# Reviewing a nanobody interface on a DUF4864 domain-containing protein

The target is a DUF4864 domain-containing protein from Hyphomicrobiales.

Target sequence: MRIPASPCILACLAFTSPLCAHAQSDEDQTQVRTIISRQIAAFEHDDSTAAYSFAAPVLRQAFPTPEDFMASVRSGYSPIYRPKSYSFDGFRTAEGKFIQGVEILGQDGTYWEALYTLVRQDDGTWKIAGCLLVKTAAISA

Starting nanobody (VHH) sequence: EVQLVESGGGLVQTGDSLRLSCAASGSTDGITVVAWFRQAPGKQRELVARVVVDILTRYADFAKVRFTISRDTAKQTVYLQMSSLRPEDTAVYYCAVTQGLIDYWGQGTQVTVSS

Every structure and every effect on binding described here is computed from models, and none has been tested at the bench. Residues are numbered sequentially along each chain as shown.

## CDR3 beside the loop at T136–I139

The first variant makes one swap, T98R, in the binder's CDR3. In the starting design, the side chain of T98 hydrogen-bonds to the backbone of the target's A137, in a loop that follows the strand residue K135. The swap replaces a small, polar, uncharged side chain with a long, positively charged one.

T98R is strongly disfavored by the calculation, so the starting design remains the working design. The model no longer settles on a dependable placement for the binder, and no contact can be assigned to R98. A likely reason is that arginine brings bulk and positive charge to a spot close to the target's own K135.

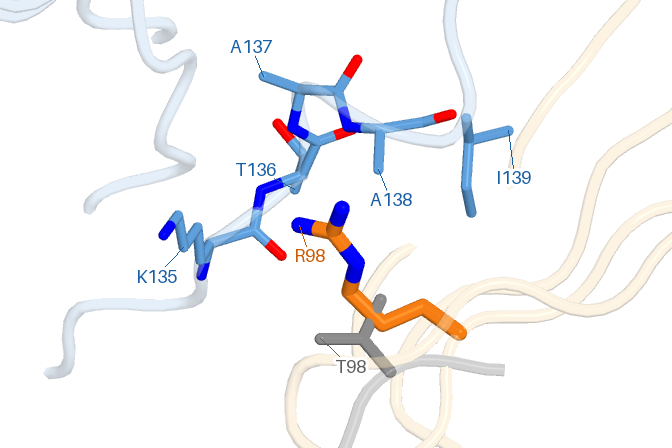
Close-up of T98R near target residues K135, T136, A137, A138 and I139, with the old side chain gray, the new one orange and the target blue. In every panel, a dashed line is a polar contact in that particular model; the discussion ignores those that don't recur across predictions.

## The end of CDR2 and the middle of CDR3

The next variant joins two swaps, R58K/L101M. R58, late in CDR2, forms salt bridges with the target's D89 and E103. L101, in CDR3, packs against W112 and K135, and its backbone also hydrogen-bonds to K135. One swap keeps the positive charge and the other keeps a nonpolar side chain.

The pair scores above the starting design and becomes the working design. K58 keeps its salt bridge with E103 but no longer pairs with D89, while M101 still packs on W112 and K135 without the backbone hydrogen bond. The binder's framework residue F37 now reaches A137. The listed contacts do not clearly account for the gain, and because the swaps came together, neither can be given the credit.

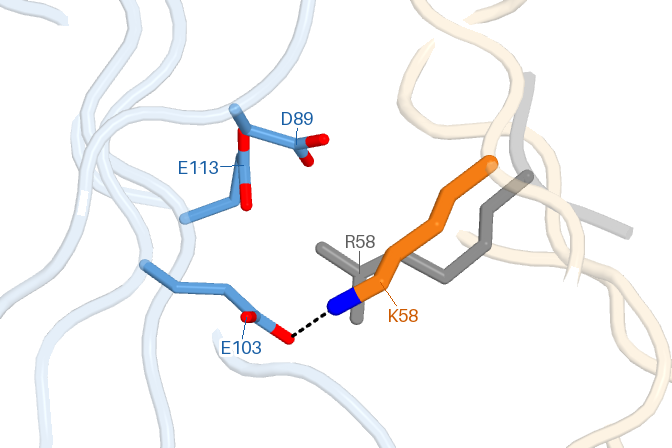
Close-up of R58K near target residues D89, E103 and E113.

## CDR1 and CDR3 around T136

V33I alters CDR1. In the working design V33 makes only light contact with the target's V134, K135 and T136. Isoleucine is also nonpolar and branched, just slightly larger.

Even so, the variant falls far below the working design, which stands. The model gives no reliable pose, so there are no new contacts to read. The chemistry of the two side chains is so similar that the extra bulk is the likeliest problem, suggesting little spare room here.

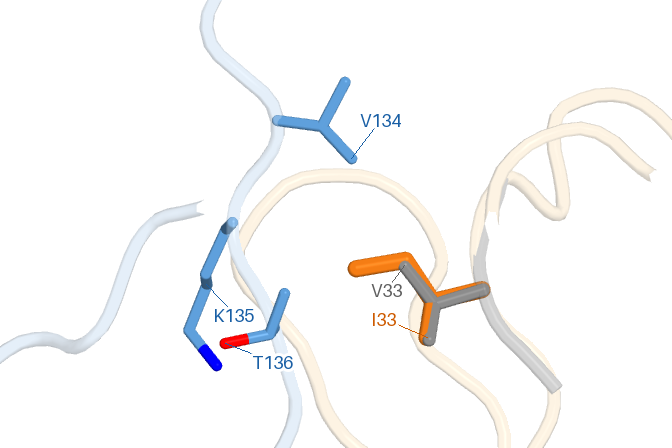
Close-up of V33I, laid onto the earlier design's pose, near target residues V134, K135 and T136.

T98I returns to CDR3. T98 now packs against the target's K135. Isoleucine has a similar branched shape but is larger and has no hydroxyl group.

This swap is expected to hurt badly, and the working design is kept. I98 shifts its packing to T136, and several contacts elsewhere disappear: F37 and D103 both leave A137, and K58 no longer packs on E103. Losing threonine's polar group while adding bulk may be what unsettles this corner.

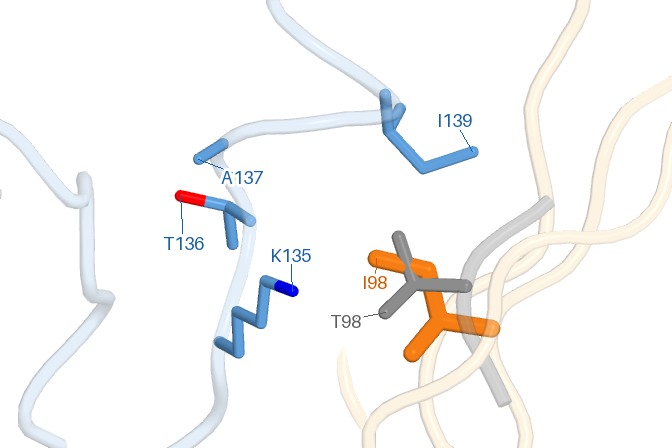
Close-up of T98I near target residues K135, T136, A137 and I139.

## The middle of CDR2 across the target's strands

I55W sits in the middle of CDR2. I55 packs against L115, on one of the target's strands. Tryptophan replaces this modest aliphatic side chain with a large aromatic one.

The calculation favors the swap, and W55 joins the working design. The new side chain packs on F91, R92 and I99 instead of L115. Its neighbors rearrange too: V53 takes up the contact with L115, while L56 leaves F91 and L115 for D89 and G90. The broad aromatic surface probably helps by covering more of this largely nonpolar patch.

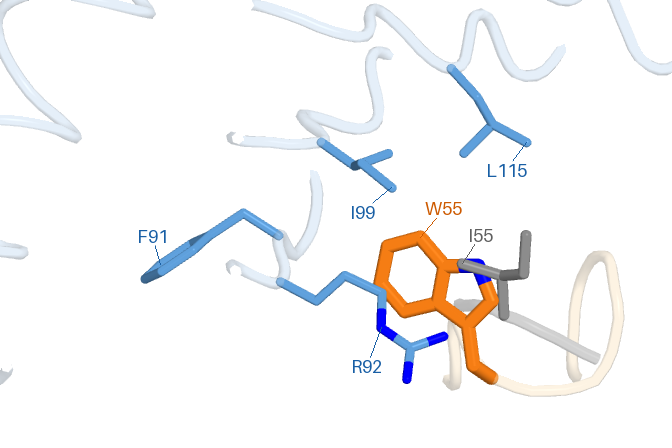
Close-up of I55W near target residues F91, R92, I99 and L115.

V53I lies two positions earlier in the same loop. V53 now packs on L115, and the swap enlarges it slightly without changing its nonpolar character.

It is predicted to be harmless, scoring about level with the working design, which is left unchanged. I53 stays on L115 and adds packing on V134. The similar chemistry probably explains why the site tolerates the change, though the additional contact brings no clear predicted benefit.

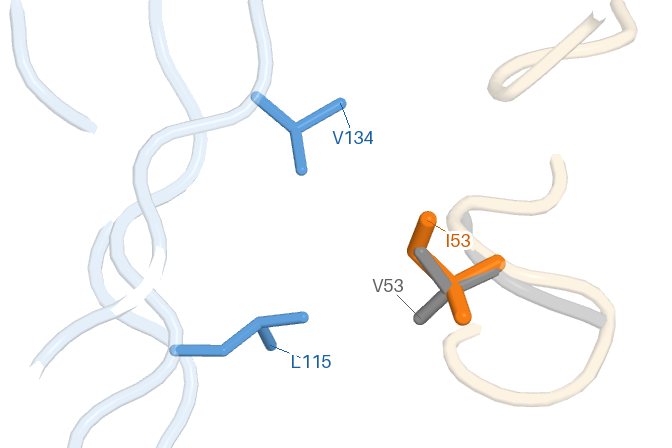
Close-up of V53I near target residues L115 and V134.

## The acidic cluster and its neighbors

R50L/G100S changes two loops at once. R50, at the start of CDR2, forms salt bridges with three acidic target residues, D89, E103 and E113. G100, in CDR3, only grazes K135. The variant removes a positive charge at the first position and adds a small polar side chain at the second.

The combination is strongly disfavored, so both original residues stay. No trustworthy pose emerges. Leucine cannot pair with the three acids, which is a probable contributor, but this variant alone cannot separate that loss from the effect of G100S.

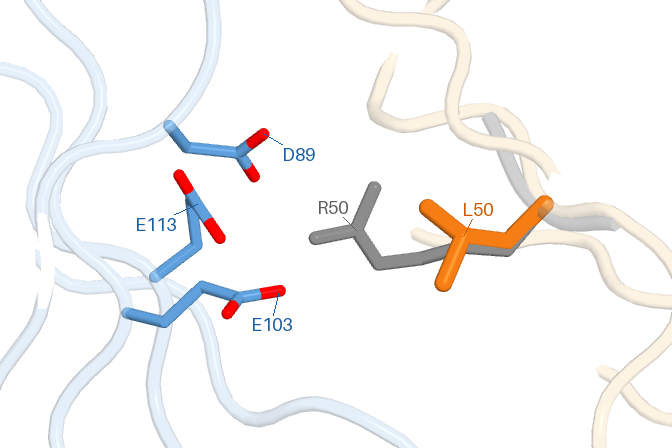
Close-up of R50L, laid onto the earlier design's pose, near target residues D89, E103 and E113.

V33R/L56M also spans two loops. V33 packs on T136, and L56 packs on D89, G90 and E113. Arginine brings length and charge to CDR1, whereas methionine keeps the CDR2 position nonpolar but makes it more flexible.

This variant scores far below the working design, which again stands. R33 still touches T136, and M56 gains G101 and L115 while keeping the earlier contacts of L56. Elsewhere, T32 packs on V134 and W55 picks up G90 but loses I99, while D103 loses both its salt bridge with K135 and its packing on A137. Added positive charge near K135 is a plausible cost, though the two swaps cannot be judged separately.

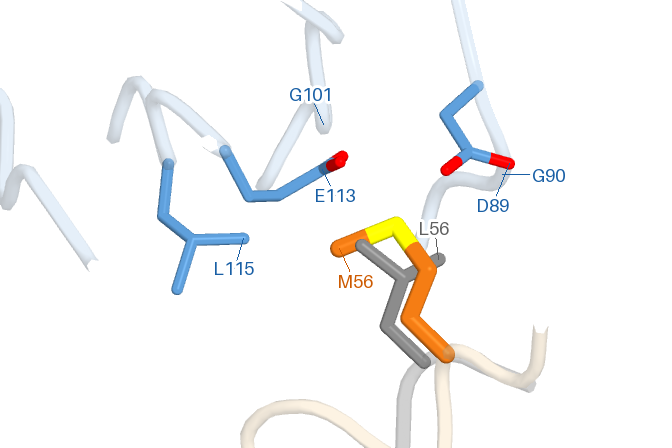
Close-up of L56M near target residues D89, G90, G101, E113 and L115.

R50K tests the start of CDR2 on its own. R50 bridges to D89, E103 and E113, and lysine keeps the positive charge in a different side chain.

The swap is predicted to be harmful, though less severely than the preceding variant, and R50 is retained. K50 pairs only with E103, even as F37 gains packing on A138 and I139. Losing two of the three charge pairs is the likely reason, so positive charge alone does not seem to replace what arginine does here.

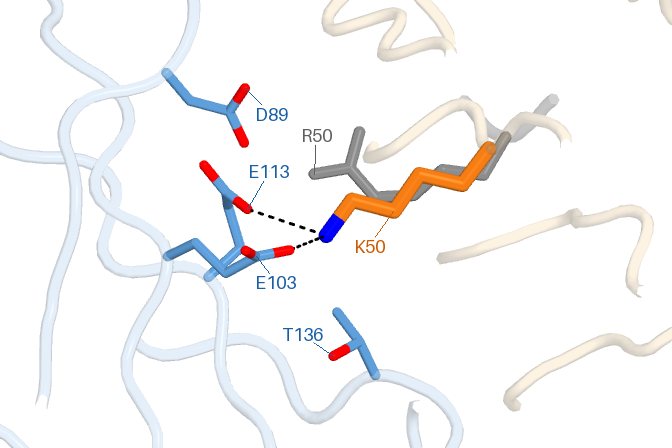
Close-up of R50K near target residues D89, E103, E113 and T136.

## CDR3 beside K135

G100A adds a single methyl group to CDR3. G100 has only slight contact with the target's K135, so little direct contact is at stake.

Nevertheless, the calculation puts this variant far below the working design, and the glycine remains. A100 holds no steady contact with the target, while F37 gains packing on I139. The contacts do not explain so large a drop. Glycine is unusually flexible, and the loop may depend on that freedom.

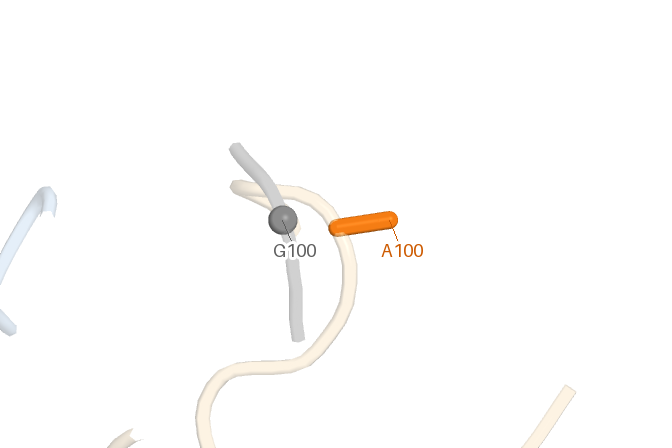
Close-up of G100A, with no target residue close enough to be drawn.

T98E places a negative charge in CDR3, where T98 packs on K135. On charge alone, glutamate and this lysine should attract each other.

The variant scores below the working design, by a plain rather than a large margin, and T98 stays. E98 still packs on K135, and the backbone of M101 gains a hydrogen bond to the same residue, but D103 no longer packs on A137. The opposite charge evidently does not make up for the change, perhaps because glutamate is bulkier than threonine.

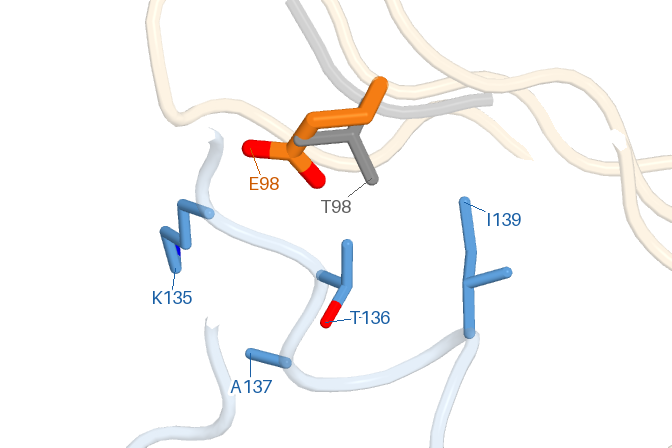
Close-up of T98E near target residues K135, T136, A137 and I139.

## V52, between E113 and V134

V52Y affects a CDR2 residue that packs on the target's E113 and V134. The swap exchanges a compact aliphatic side chain for a much larger aromatic one with a hydroxyl group.

It is expected to hurt greatly, and the working design is unchanged. The model finds no convincing pose, leaving no contacts for Y52. Its size is the likeliest difficulty, since valine already sits against both neighbors.

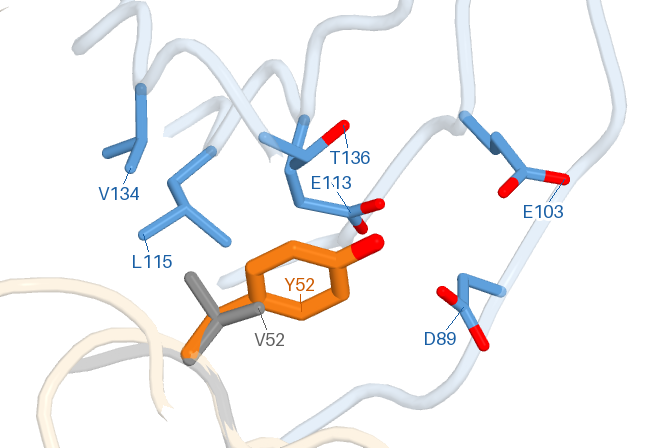
Close-up of V52Y near target residues D89, E103, E113, L115, V134 and T136.

V52L/L56P changes the same position together with another in CDR2. V52 packs on E113 and V134, and L56 on D89, G90 and E113. Leucine is a modest enlargement of valine, while proline is smaller than leucine and restricts the backbone.

The pair is heavily disfavored, and neither swap is adopted. Once more the binder has no dependable placement. Proline's rigidity may disturb the loop, but the result cannot be divided between the two changes.

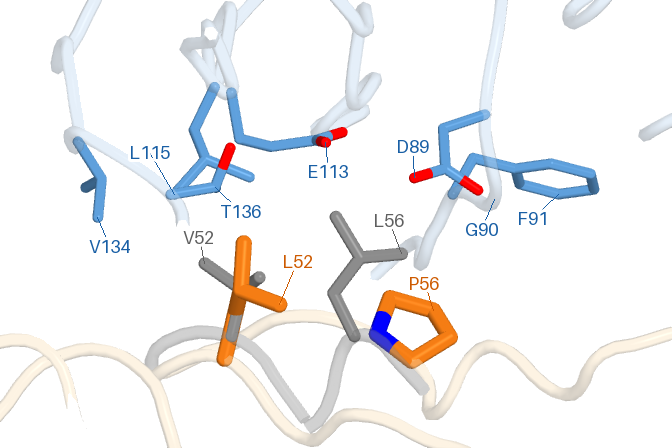
Close-up of V52L/L56P, laid onto the earlier design's pose, near target residues D89, G90, F91, E113, L115, V134 and T136.

## The edge of CDR1 and the center of CDR2

T32N changes a CDR1 residue that makes only slight contact with V134. Asparagine is somewhat larger than threonine and, like it, polar and uncharged.

This variant scores above the working design and replaces it. N32 touches V134 as lightly as T32 did, and no other contact changes. The modeled interface therefore offers no explanation for the predicted gain.

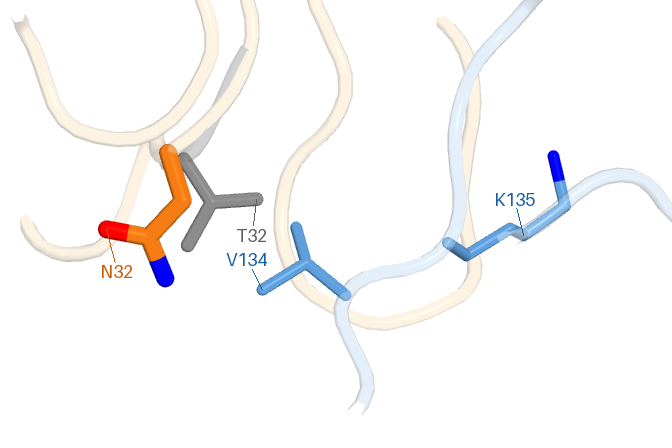
Close-up of T32N near target residues V134 and K135.

L56I rearranges the same atoms into a different side chain. L56 packs on D89, G90 and E113, and isoleucine is just as nonpolar but branches closer to the backbone.

Despite that similarity, the swap is predicted to be very harmful, and L56 is kept. I56 stays on D89 and E113 but trades G90 for L115. With size and polarity nearly unchanged, side-chain shape is the most probable reason.

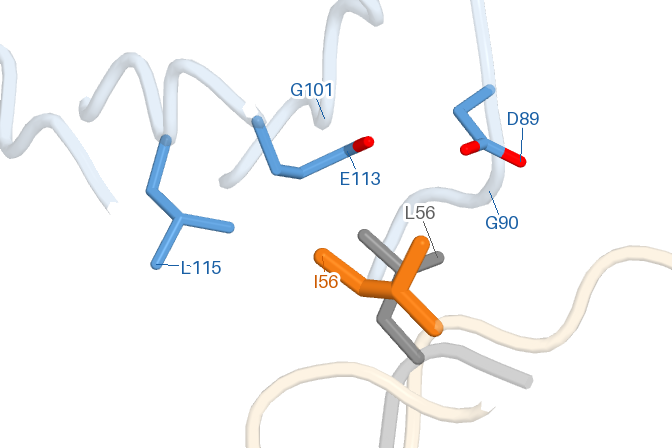
Close-up of L56I near target residues D89, G90, G101, E113 and L115.

V33I now appears again, this time in a working design that includes W55 and N32. Here V33 packs on T136, and the swap adds the same small amount of nonpolar bulk as before.

The verdict is also the same: far below the working design, with V33 retained. There is still no reliable pose for I33. The repeat strengthens the inference that this spot has little room for a larger side chain.

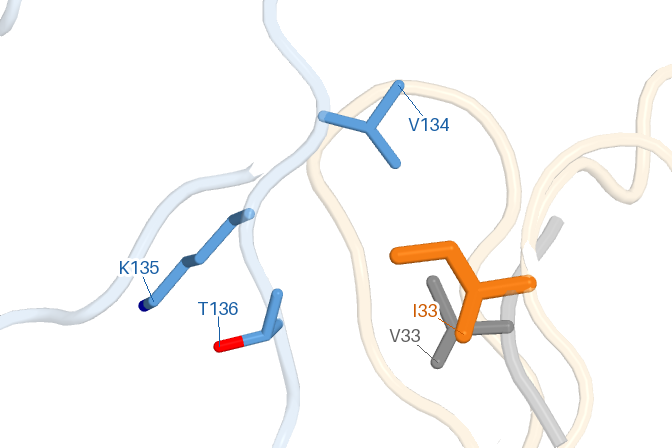
Close-up of V33I in the later working design, near target residues V134, K135 and T136.

L56K gives the center of CDR2 a long, positively charged side chain. L56 packs on D89, G90 and E113, two of which are acidic and could in principle attract lysine.

The calculation strongly disfavors it, and the working design does not change. No confident placement is found, so no charge pairing can be claimed. Losing leucine's nonpolar character is a likely cost, one that the nearby acids do not appear to repay.

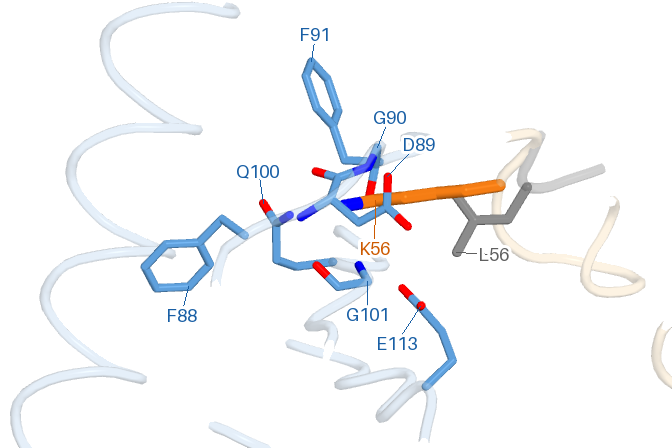
Close-up of L56K, laid onto the earlier design's pose, near target residues F88, D89, G90, F91, Q100, G101 and E113.

## The complete interface

The best design overall carries T32N, I55W, R58K and L101M, and is predicted to bind far better than the starting design.

Final nanobody sequence: EVQLVESGGGLVQTGDSLRLSCAASGSTDGINVVAWFRQAPGKQRELVARVVVDWLTKYADFAKVRFTISRDTAKQTVYLQMSSLRPEDTAVYYCAVTQGMIDYWGQGTQVTVSS

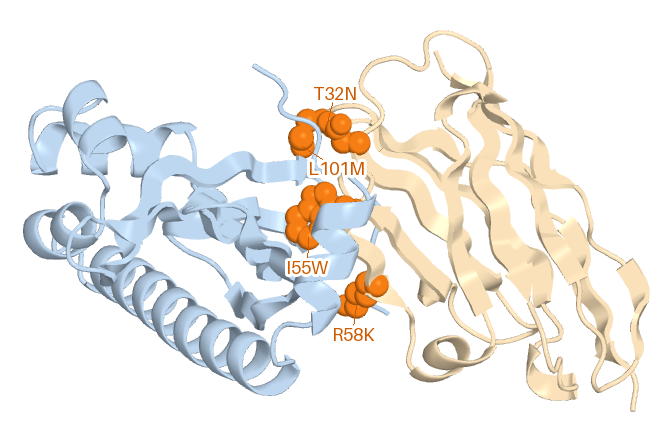
The whole final complex, with the target pale blue, the binder pale orange and the side chains that differ from the start shown as orange spheres.

## What this target wants from a binder

The predictions favor a binder that meets the target's acidic cluster with positive charge and its nonpolar strand surface with well-fitted side chains. R50 is central: it pairs with D89, E103 and E113, and lysine is a poorer substitute. At position 58, lysine keeps a salt bridge with E103 and belongs to a favored pair, but its own contribution is unresolved.

In the middle of CDR2, a large aromatic residue at 55 is favored against F91, R92 and I99. Position 53 accepts valine or isoleucine against L115. Position 56 is much stricter: leucine is preferred, and both isoleucine and lysine are strongly disfavored on their own. Methionine and proline there were seen only alongside other swaps, so their separate effects remain open. V52 should stay compact, since tyrosine is strongly disfavored; leucine has not been isolated.

Near T136 and K135, the predictions favor valine at 33, threonine at 98 and glycine at 100. Extra bulk at 33 is best avoided, and at 98 arginine, isoleucine and glutamate all score lower, whatever their charge. Even alanine is costly at 100. Methionine at 101 maintains packing on W112 and K135, though its benefit cannot be separated from that of K58. D103 can pair with K135 and pack on A137, and is worth preserving, although no swap tests it directly. Asparagine at 32 is favored for reasons the contacts do not reveal.